Target, an HMA domain-containing protein from Methanosarcinales (possibly a single domain of it): MPVESHLIRVAHNATPSQIEGILKALVGIGGRVKVVANKNIIATFNGDYAEIIKRKPGVQLVGGVNFRGRTVRKVVKRRSKAESVTPGQQ

Starting nanobody (VHH): EVQLLESGGGEVQPGGSLRLSCAASGFTIGSSLMSWYRQAPGKQREWVSTILSDGTTNYAESVKGRFTISRDNAKNTLYLQMSSLRAEDTAVYYCAKWNGSSLFIDEGSFSWGQGTLVTVKP

The predicted pose of the binder on its target:
């Protein structure tokens, strides 16, 4: 996979320690941070490492972005927390 | 004061091997995120490899399987073992310490050594 830009959305209530952990993980895979605004991080890294970033506490989503700096429609929206019990029909 | 001093660069034939060293002072290398970067003439500085304080290692795809990052905490020294060298590996190699205090991850986020030149002759 080539090195690509990604949007990383950080939870609104992420702690400073969680944010530092996300940055450490990004640095650990050779990532560079292009933009930081309003709990959104745009970083470049090899997409094969996206799972490492997705697993970090405080990360809501990781998705590819358009190089024009806009979030595209395919940015994965996390619907609800994994504990959506509504479907009952397991 | 953080200081990083690279050594071990030189000329080598394709397929050859070199071991780069980075002597660190002013901080404990084993408690730090340490990286190797490289810069070929006319190109931007490129990430090569990282070793985290817990010993986890990661590599750029272009060097995976050929390069090995390691450290000796007792000597406070970072290493890059390079094997199966190719012409495209020719670059100045930099040791880098992540400072860990900025939301931005750019060249200013690191303390850098002066670099050591690796030349792979065609």
């Amino acid at each position: 996979m080539p090195v690509e830009s990604h949007l990383i959305r950080v939870a609104h209530n992420a702690t400073p320690s969680q944010i530092e952990g996300i940055l450490k993980a990004l640095v650990g895979i050779g990532g560079r941070v292009k933009v930081v605004a309003n709990k959104n991080i745009i970083a470049t890294f090899n997409g094969d490492y996206a799972e490492i970033i997705k697993r970090k506490p405080g990360v809501q989503l990781v998705g590819g972005v358009n190089f024009r700096g806009r979030t595209v429609r395919k940015v994965v929206k996390r619907r609800s927390k994994a504990e959506s019990v509504t479907p009952g029909q397991q | 004061e953080v200081q990083l001093l690279e050594s071990g660069g030189g000329e080598v034939q394709p397929g050859g091997s070199l071991r780069l060293s980075c002597a660190a002072s002013g901080f404990t290398i084993g408690s730090s995120l340490m990286s190797w970067y490289r810069q070929a003439p006319g190109k931007q500085r490129e990430w090569v490899s990282t070793i985290l304080s817990d010993g986890t290692t990661n590599y750029a795809e272009s060097v995976k399987g050929r390069f090995t990052i390691s450290r000796d905490n007792a000597k406070n020294t970072l290493y890059l073992q390079m094997s199966s060298l190719r012409a495209e590996d020719t670059a100045v190699y930099y040791c880098a310490k992540w400072n860990g205090s900025s939301l931005f991850i750019d060249e200013g986020s690191f303390s850098w050594g002066q670099g050591t030149l690796v030349t792979v002759k065609p």

The site centres on a target helix carrying Leu23, Lys24, Val27 and Gly28, which turns through Gly30 and Gly31 into a strand running from Arg32 to Val36. Target Tyr49 lies in a nearby loop. All structures and binding effects described here are computed predictions, not measurements. Each round mutates the incumbent, the best design so far.

## Round 1: T50D, E107W

Binder Thr50 in CDR2 rests against target Gly28, and Glu107 in CDR3 grazes target Arg32. The double mutant ranks far worse than the start and has no reliable pose. A carboxylate pressed against the helix backbone could be costly, but the tryptophan may share the blame.

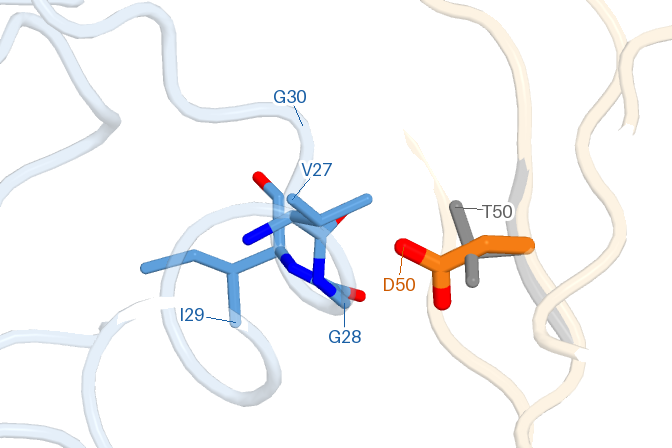
T50D laid onto the earlier pose, with the old side chain gray, the new one orange and target Val27 to Gly30 blue. These views use one predicted model apiece and draw its polar contacts as dashes; the text follows the consensus of the predictions, so the two can differ.

## Round 2: F104I

Binder Phe104 in CDR3 only brushes target Val33. With isoleucine, predicted binding is greatly improved, and this design becomes the incumbent.

Ile104 packs against target Lys34. Binder Arg45 gains a backbone hydrogen bond to target Arg32, and binder Leu103 takes over from Ile105 in touching target Leu23. Isoleucine branches at its beta carbon, which favors an extended backbone and may help CDR3 lie along the target strand.

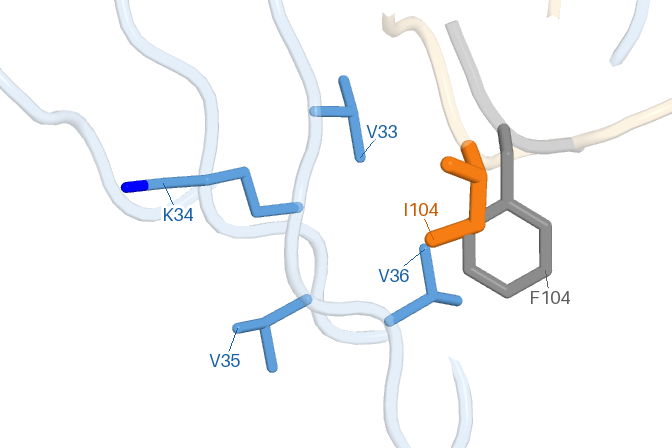
F104I beside target Val33, Lys34, Val35 and Val36.

## Round 3: F110A

In CDR3, Phe110 covers target Val27. The alanine variant is a far poorer predicted binder, with no dependable placement on the target. Removing the ring probably opens a gap in the hydrophobic cluster around that valine.

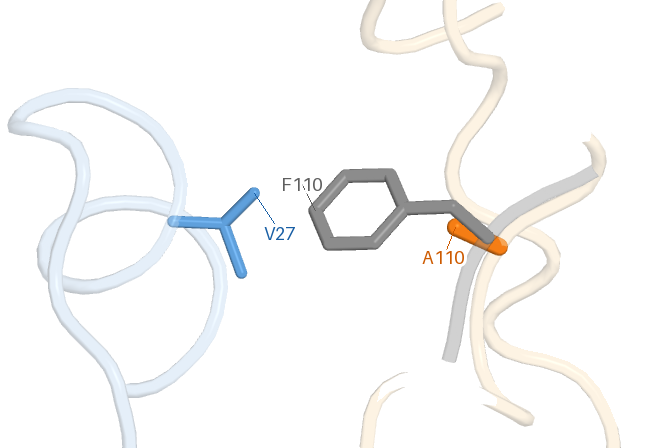
F110A overlaid on the earlier pose, next to target Val27.

## Round 4: I105L

Binder Ile105 in CDR3 contacts target Val27, Arg32 and Val33, and shares a backbone-to-backbone hydrogen bond with the last. Leucine ranks far worse.

Only the packing against target Val33 survives. The two side chains are isomers, so shape is the likely cause: moving the branch one carbon outward seems to spoil both the fit and the backbone pairing.

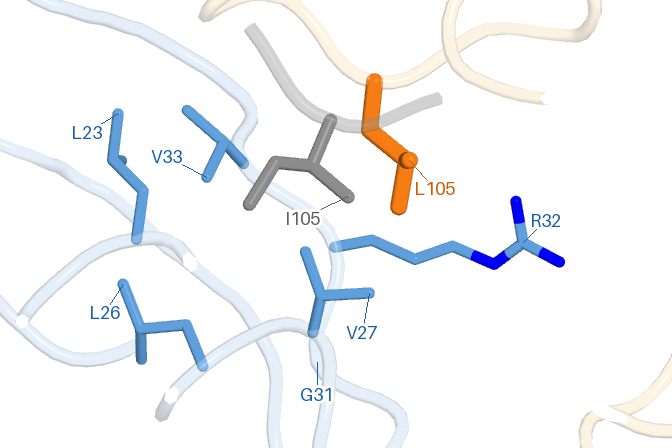
I105L among target Leu23, Val27, Arg32 and Val33.

## Round 5: T50S, Y59F, L103I, F110V

In CDR2, Thr50 touches target Gly28 and Tyr59 makes a backbone hydrogen bond to target Tyr49. In CDR3, Leu103 meets target Leu23 and Val36, and Phe110 meets target Val27. The variant badly underperforms in silico, and its pose is uncertain. Loss of the Phe110 ring is a plausible cause given round 3, though nothing isolates it here.

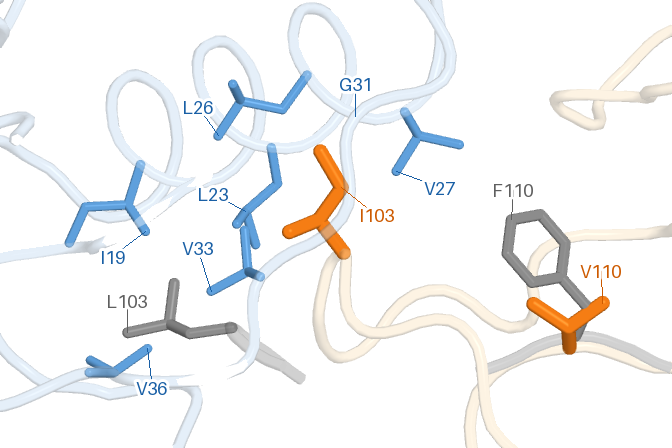
L103I and F110V placed on the earlier pose, near target Leu23, Val27 and Val36.

## Round 6: Y59G

Binder Tyr59 reaches target Tyr49 through a backbone hydrogen bond. Predicted binding is sharply reduced, and no trustworthy pose emerges. Glycine could make the same bond, so the contacts do not explain this. Its flexibility may loosen the nanobody strand that presents the bond.

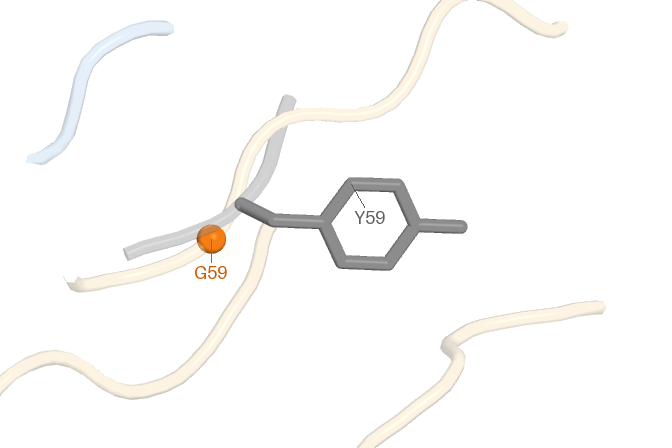
Y59G, with no target residue near enough to be drawn.

## Round 7: S102A, E107K

CDR3 residues Ser102 and Glu107 lightly touch target Leu23 and Arg32, respectively. The pair ranks far worse than the incumbent.

The pose shifts, and Lys107 finds no steady partner. Binder Asn58 gains target Ile29, but binder Arg45 loses its hydrogen bond and Ile105 leaves target Val27 and Arg32. Repulsion between the new lysine and that arginine may contribute.

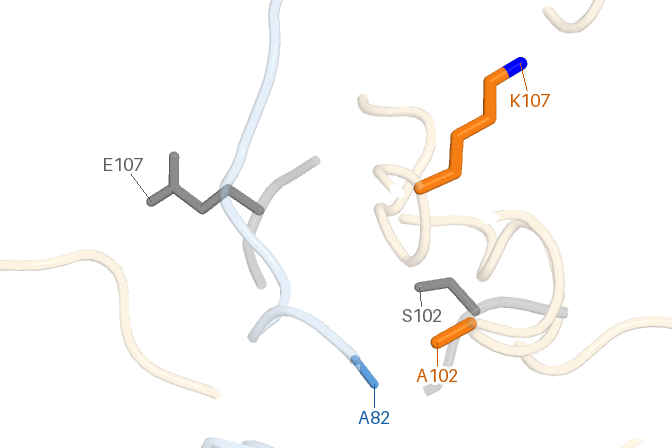
S102A and E107K with target Ala82, the old binder laid onto the new pose.

## Round 8: F110T

Threonine replaces the binder ring that lies on target Val27. The result is a much poorer predicted binder that cannot be placed with confidence. As with alanine, the side chain is probably too small to cover the valine, and it also brings a hydroxyl to a nonpolar patch.

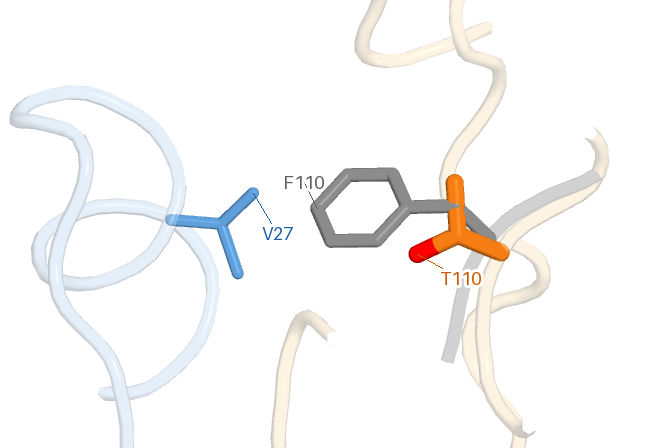
F110T superposed on the earlier pose, beside target Val27.

## Round 9: L33N, N58S

Binder Leu33 in CDR1 touches target Val27, while Asn58 in CDR2 lies against target Gly28 and hydrogen bonds to its backbone. Together the mutations rank far worse and leave the pose unresolved. A polar amide beside the valine may be unfavorable, but the two effects cannot be separated.

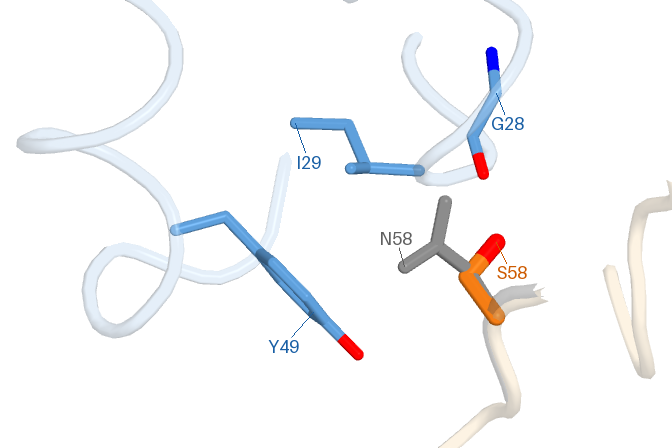
N58S on the earlier pose, with target Gly28, Ile29 and Tyr49.

## Round 10: T50Y, I104Q, I105M, E107Y

Binder Thr50 sits on target Gly28 and Ile104 on target Lys34. Binder Ile105 bridges the helix and strand, and Glu107 skims target Arg32. Predicted binding is greatly reduced, with no credible pose. Tyrosine may crowd the glycine, and both isoleucine positions lose their beta branching, so several causes are possible.

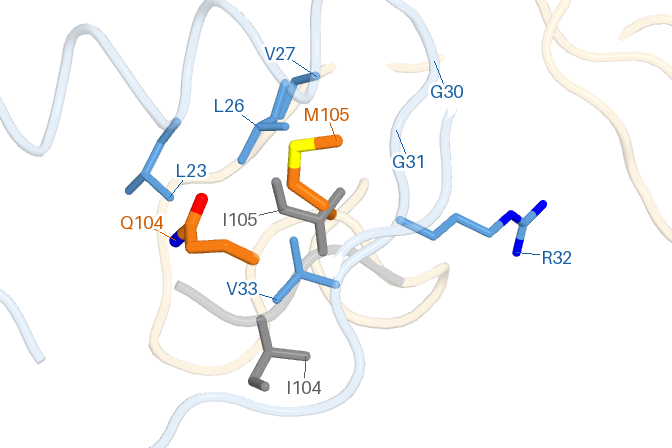
I105M and I104Q overlaid on the earlier pose, near target Leu23, Val27, Arg32 and Val33.

## Round 11: S53D, I105V

Binder Ser53 in CDR2 has no stable target contact. Binder Ile105 touches target Val27, Arg32 and Val33 and pairs with the strand backbone. This variant outperforms the incumbent in silico, and both mutations are carried forward with F104I.

Asp53 forms a salt bridge with target Lys24, while beta-branched Val105 keeps the contacts that leucine lost. Binder Glu107 now makes a salt bridge with target Arg32, which loses its bond to binder Arg45, and Ile104 reaches target Val35. The charge pairs plausibly drive the gain, although neither mutation is tested alone.

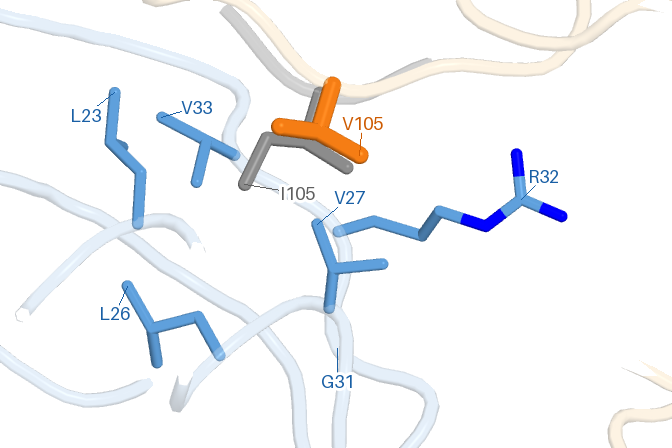
I105V surrounded by target Leu23, Val27, Arg32 and Val33.

## Round 12: L33V, T57I, G100P, V105I

Binder Leu33 now touches target Lys24 and Val27, and Val105 holds target Val27, Arg32 and Val33. Thr57 in CDR2 and Gly100 in CDR3 make no lasting contact. The combination ranks better and becomes the incumbent.

Binder Val33 keeps the leucine's partners, Ile57 stays off the interface, and Pro100 just reaches target Glu20. Restored Ile105 adds target Leu23. Binder Thr50 gains a hydrogen bond to the backbone of target Val27, Leu52 meets target Lys24, and Ile104 trades target Val35 for Lys34. Fuller packing and a proline-stiffened loop could both help, but no single mutation can be credited.

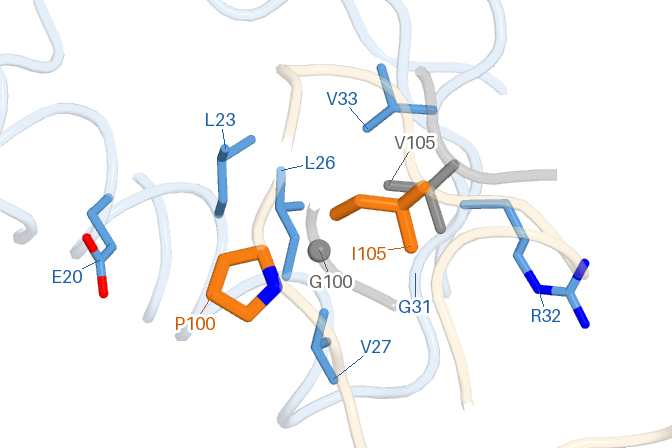
V105I and G100P with target Glu20, Leu23, Val27 and Val33.

## Round 13: D53Q, I57P, N58H, I104A

Binder Asp53 pairs with target Lys24, Ile57 has no steady partner, Asn58 bonds to target Gly28, and Ile104 lies on target Val33 and Lys34. The mutant is a far poorer predicted binder, without a reliable pose. Glutamine cannot keep the salt bridge, alanine offers little packing, and proline may distort CDR2. Any of these could matter.

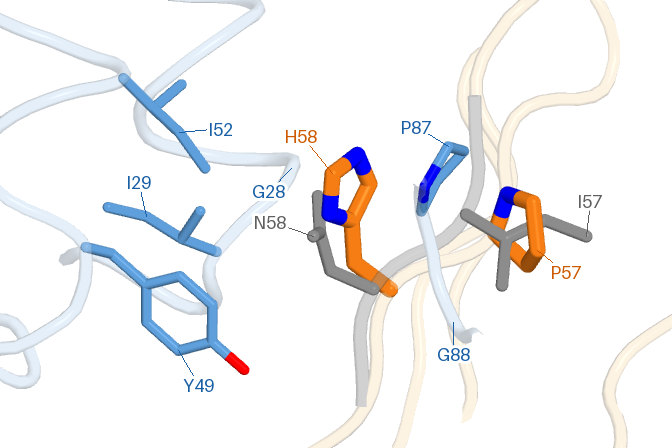
N58H and I57P set on the earlier pose, near target Gly28, Ile29, Tyr49 and Ile52.

## Round 14: L52I, Y59T, L103N, I105V

In CDR2, Leu52 touches target Lys24 and Tyr59 bonds to target Tyr49. Binder Leu103 and Ile105 each span target Leu23 and the strand. Predicted binding is reduced.

Thr59 and Asn103 preserve the old contacts, and binder Asn58 gains target Ile29. However, binder Ile52 only grazes target Gly28, and Val105 no longer reaches target Leu23. Binder Thr50 also loses its hydrogen bond, and Ile104 leaves target Val33. Several small losses probably add up.

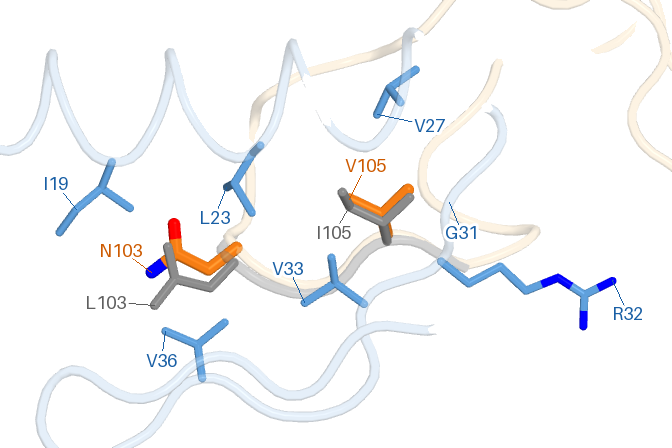
I105V and L103N beside target Ile19, Leu23, Val27, Val33 and Val36.

## Round 15: S35Y, T50S, L103W, I104W

Binder Ser35 in CDR1 brushes target Val27, and Thr50 engages target Val27 and Gly28. Binder Leu103 contacts target Leu23 and Val36, and Ile104 contacts target Val33 and Lys34. The design ranks far worse.

Trp103 spreads over target Val10, Ile19, Val36, Lys39 and Ile41, and Trp104 moves to target Val36. Ser50 bonds to the backbone of target Gly28 instead. Tyr35 settles on target Val27 as binder Val33 loses it. The bulky rings seem to buy new contacts at the cost of the original fit.

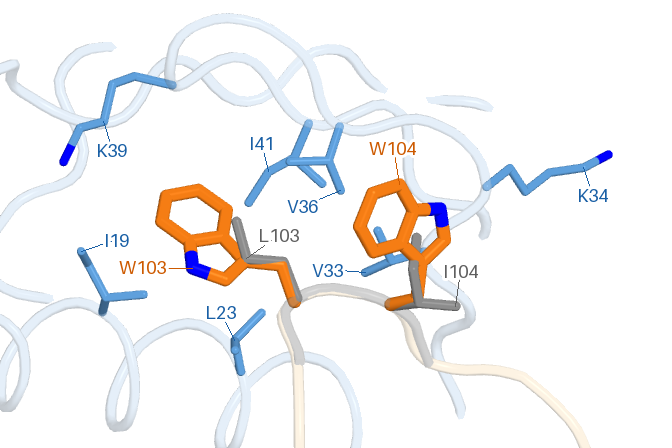
L103W and I104W among target Ile19, Lys34, Val36, Lys39 and Ile41.

## Round 16: N58E

Binder Asn58 hydrogen bonds to the backbone of target Gly28. Predicted binding is essentially unchanged, and the incumbent stays. Glu58 gives up the bond and rests against target Tyr49, suggesting that the bond is dispensable or that the new contact offsets it.

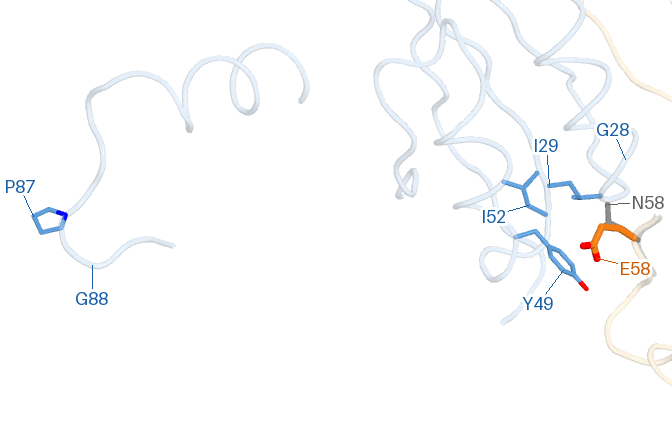
N58E near target Gly28, Ile29 and Tyr49.

## Round 17: N58L, Y59A, I104T, D106P

Binder Asn58 and Tyr59 bond to target Gly28 and Tyr49, respectively. In CDR3, Ile104 covers target Val33 and Lys34, and Asp106 skims target Arg32. In silico, the variant underperforms by a wide margin.

The pose moves. Leu58 touches target Gly28, Ala59 loses its bond, Thr104 has no steady contact, and Pro106 only brushes the strand. Binder Val33 leaves target Val27, and Leu52 leaves target Lys24. Changes on both sides of the interface may together unseat the nanobody.

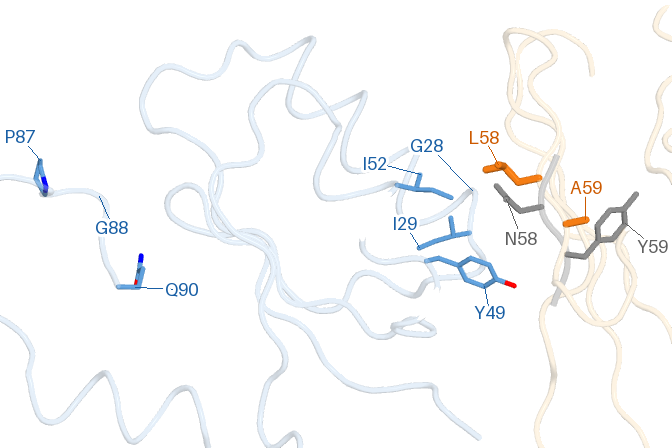
N58L and Y59A with target Gly28, Ile29, Tyr49 and Ile52.

## Round 18: I104D

Binder Ile104 lies across target Val33 and Lys34. Aspartate makes a much poorer predicted binder.

Asp104 hardly engages the strand and forms no salt bridge with the lysine. Binder Leu103 slips from target Val36 to Val35, while binder Val33 and Leu52 lose target Val27 and Lys24, respectively. This position appears to need nonpolar packing and strand preference more than a complementary charge.

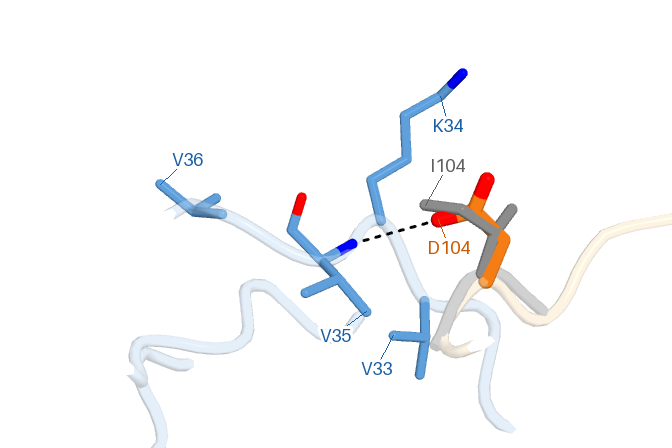
I104D alongside target Val33, Lys34, Val35 and Val36.

## The resulting design

The best design comes from round 12. It carries L33V, S53D, T57I, G100P and F104I, ranks far better than the start, and has a confidently predicted interface.

Final sequence: EVQLLESGGGEVQPGGSLRLSCAASGFTIGSSVMSWYRQAPGKQREWVSTILDDGTINYAESVKGRFTISRDNAKNTLYLQMSSLRAEDTAVYYCAKWNPSSLIIDEGSFSWGQGTLVTVKP

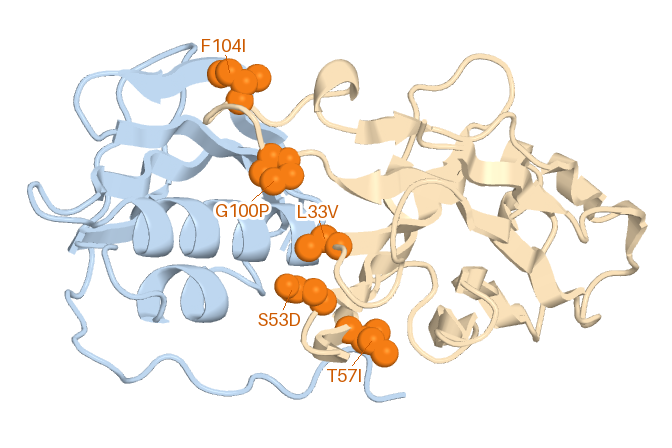
The whole final complex, with the target pale blue, the binder pale orange and side chains that differ from the start as orange spheres.

## What this target wants

The predictions favor a hydrophobic cluster around target Val27, built from binder Val33, Trp98, Ile105 and Phe110, with the large ring at 110 retained. Along the target strand they favor nonpolar, beta-branched residues: isoleucine at binder position 104, and isoleucine or valine at 105, where the backbone pairs with target Val33. Binder Leu103 extends this patch over target Leu23 and Val36.

At the rim, the best models pair binder Asp53 and Glu107 with target Lys24 and Arg32. They keep the compact binder Thr50 against target Gly28, framework Trp47 on target Ile29 and Gly30, and binder Tyr59 bonded to target Tyr49. Binder position 58 accepts asparagine or glutamate.

Single mutations argue against small residues at 110, leucine at 105, aspartate or phenylalanine at 104, and glycine at 59. Tryptophans at 103 and 104, lysine at 107 and replacements for Thr50 also look unfavorable in the predictions, though each is tested only alongside other mutations.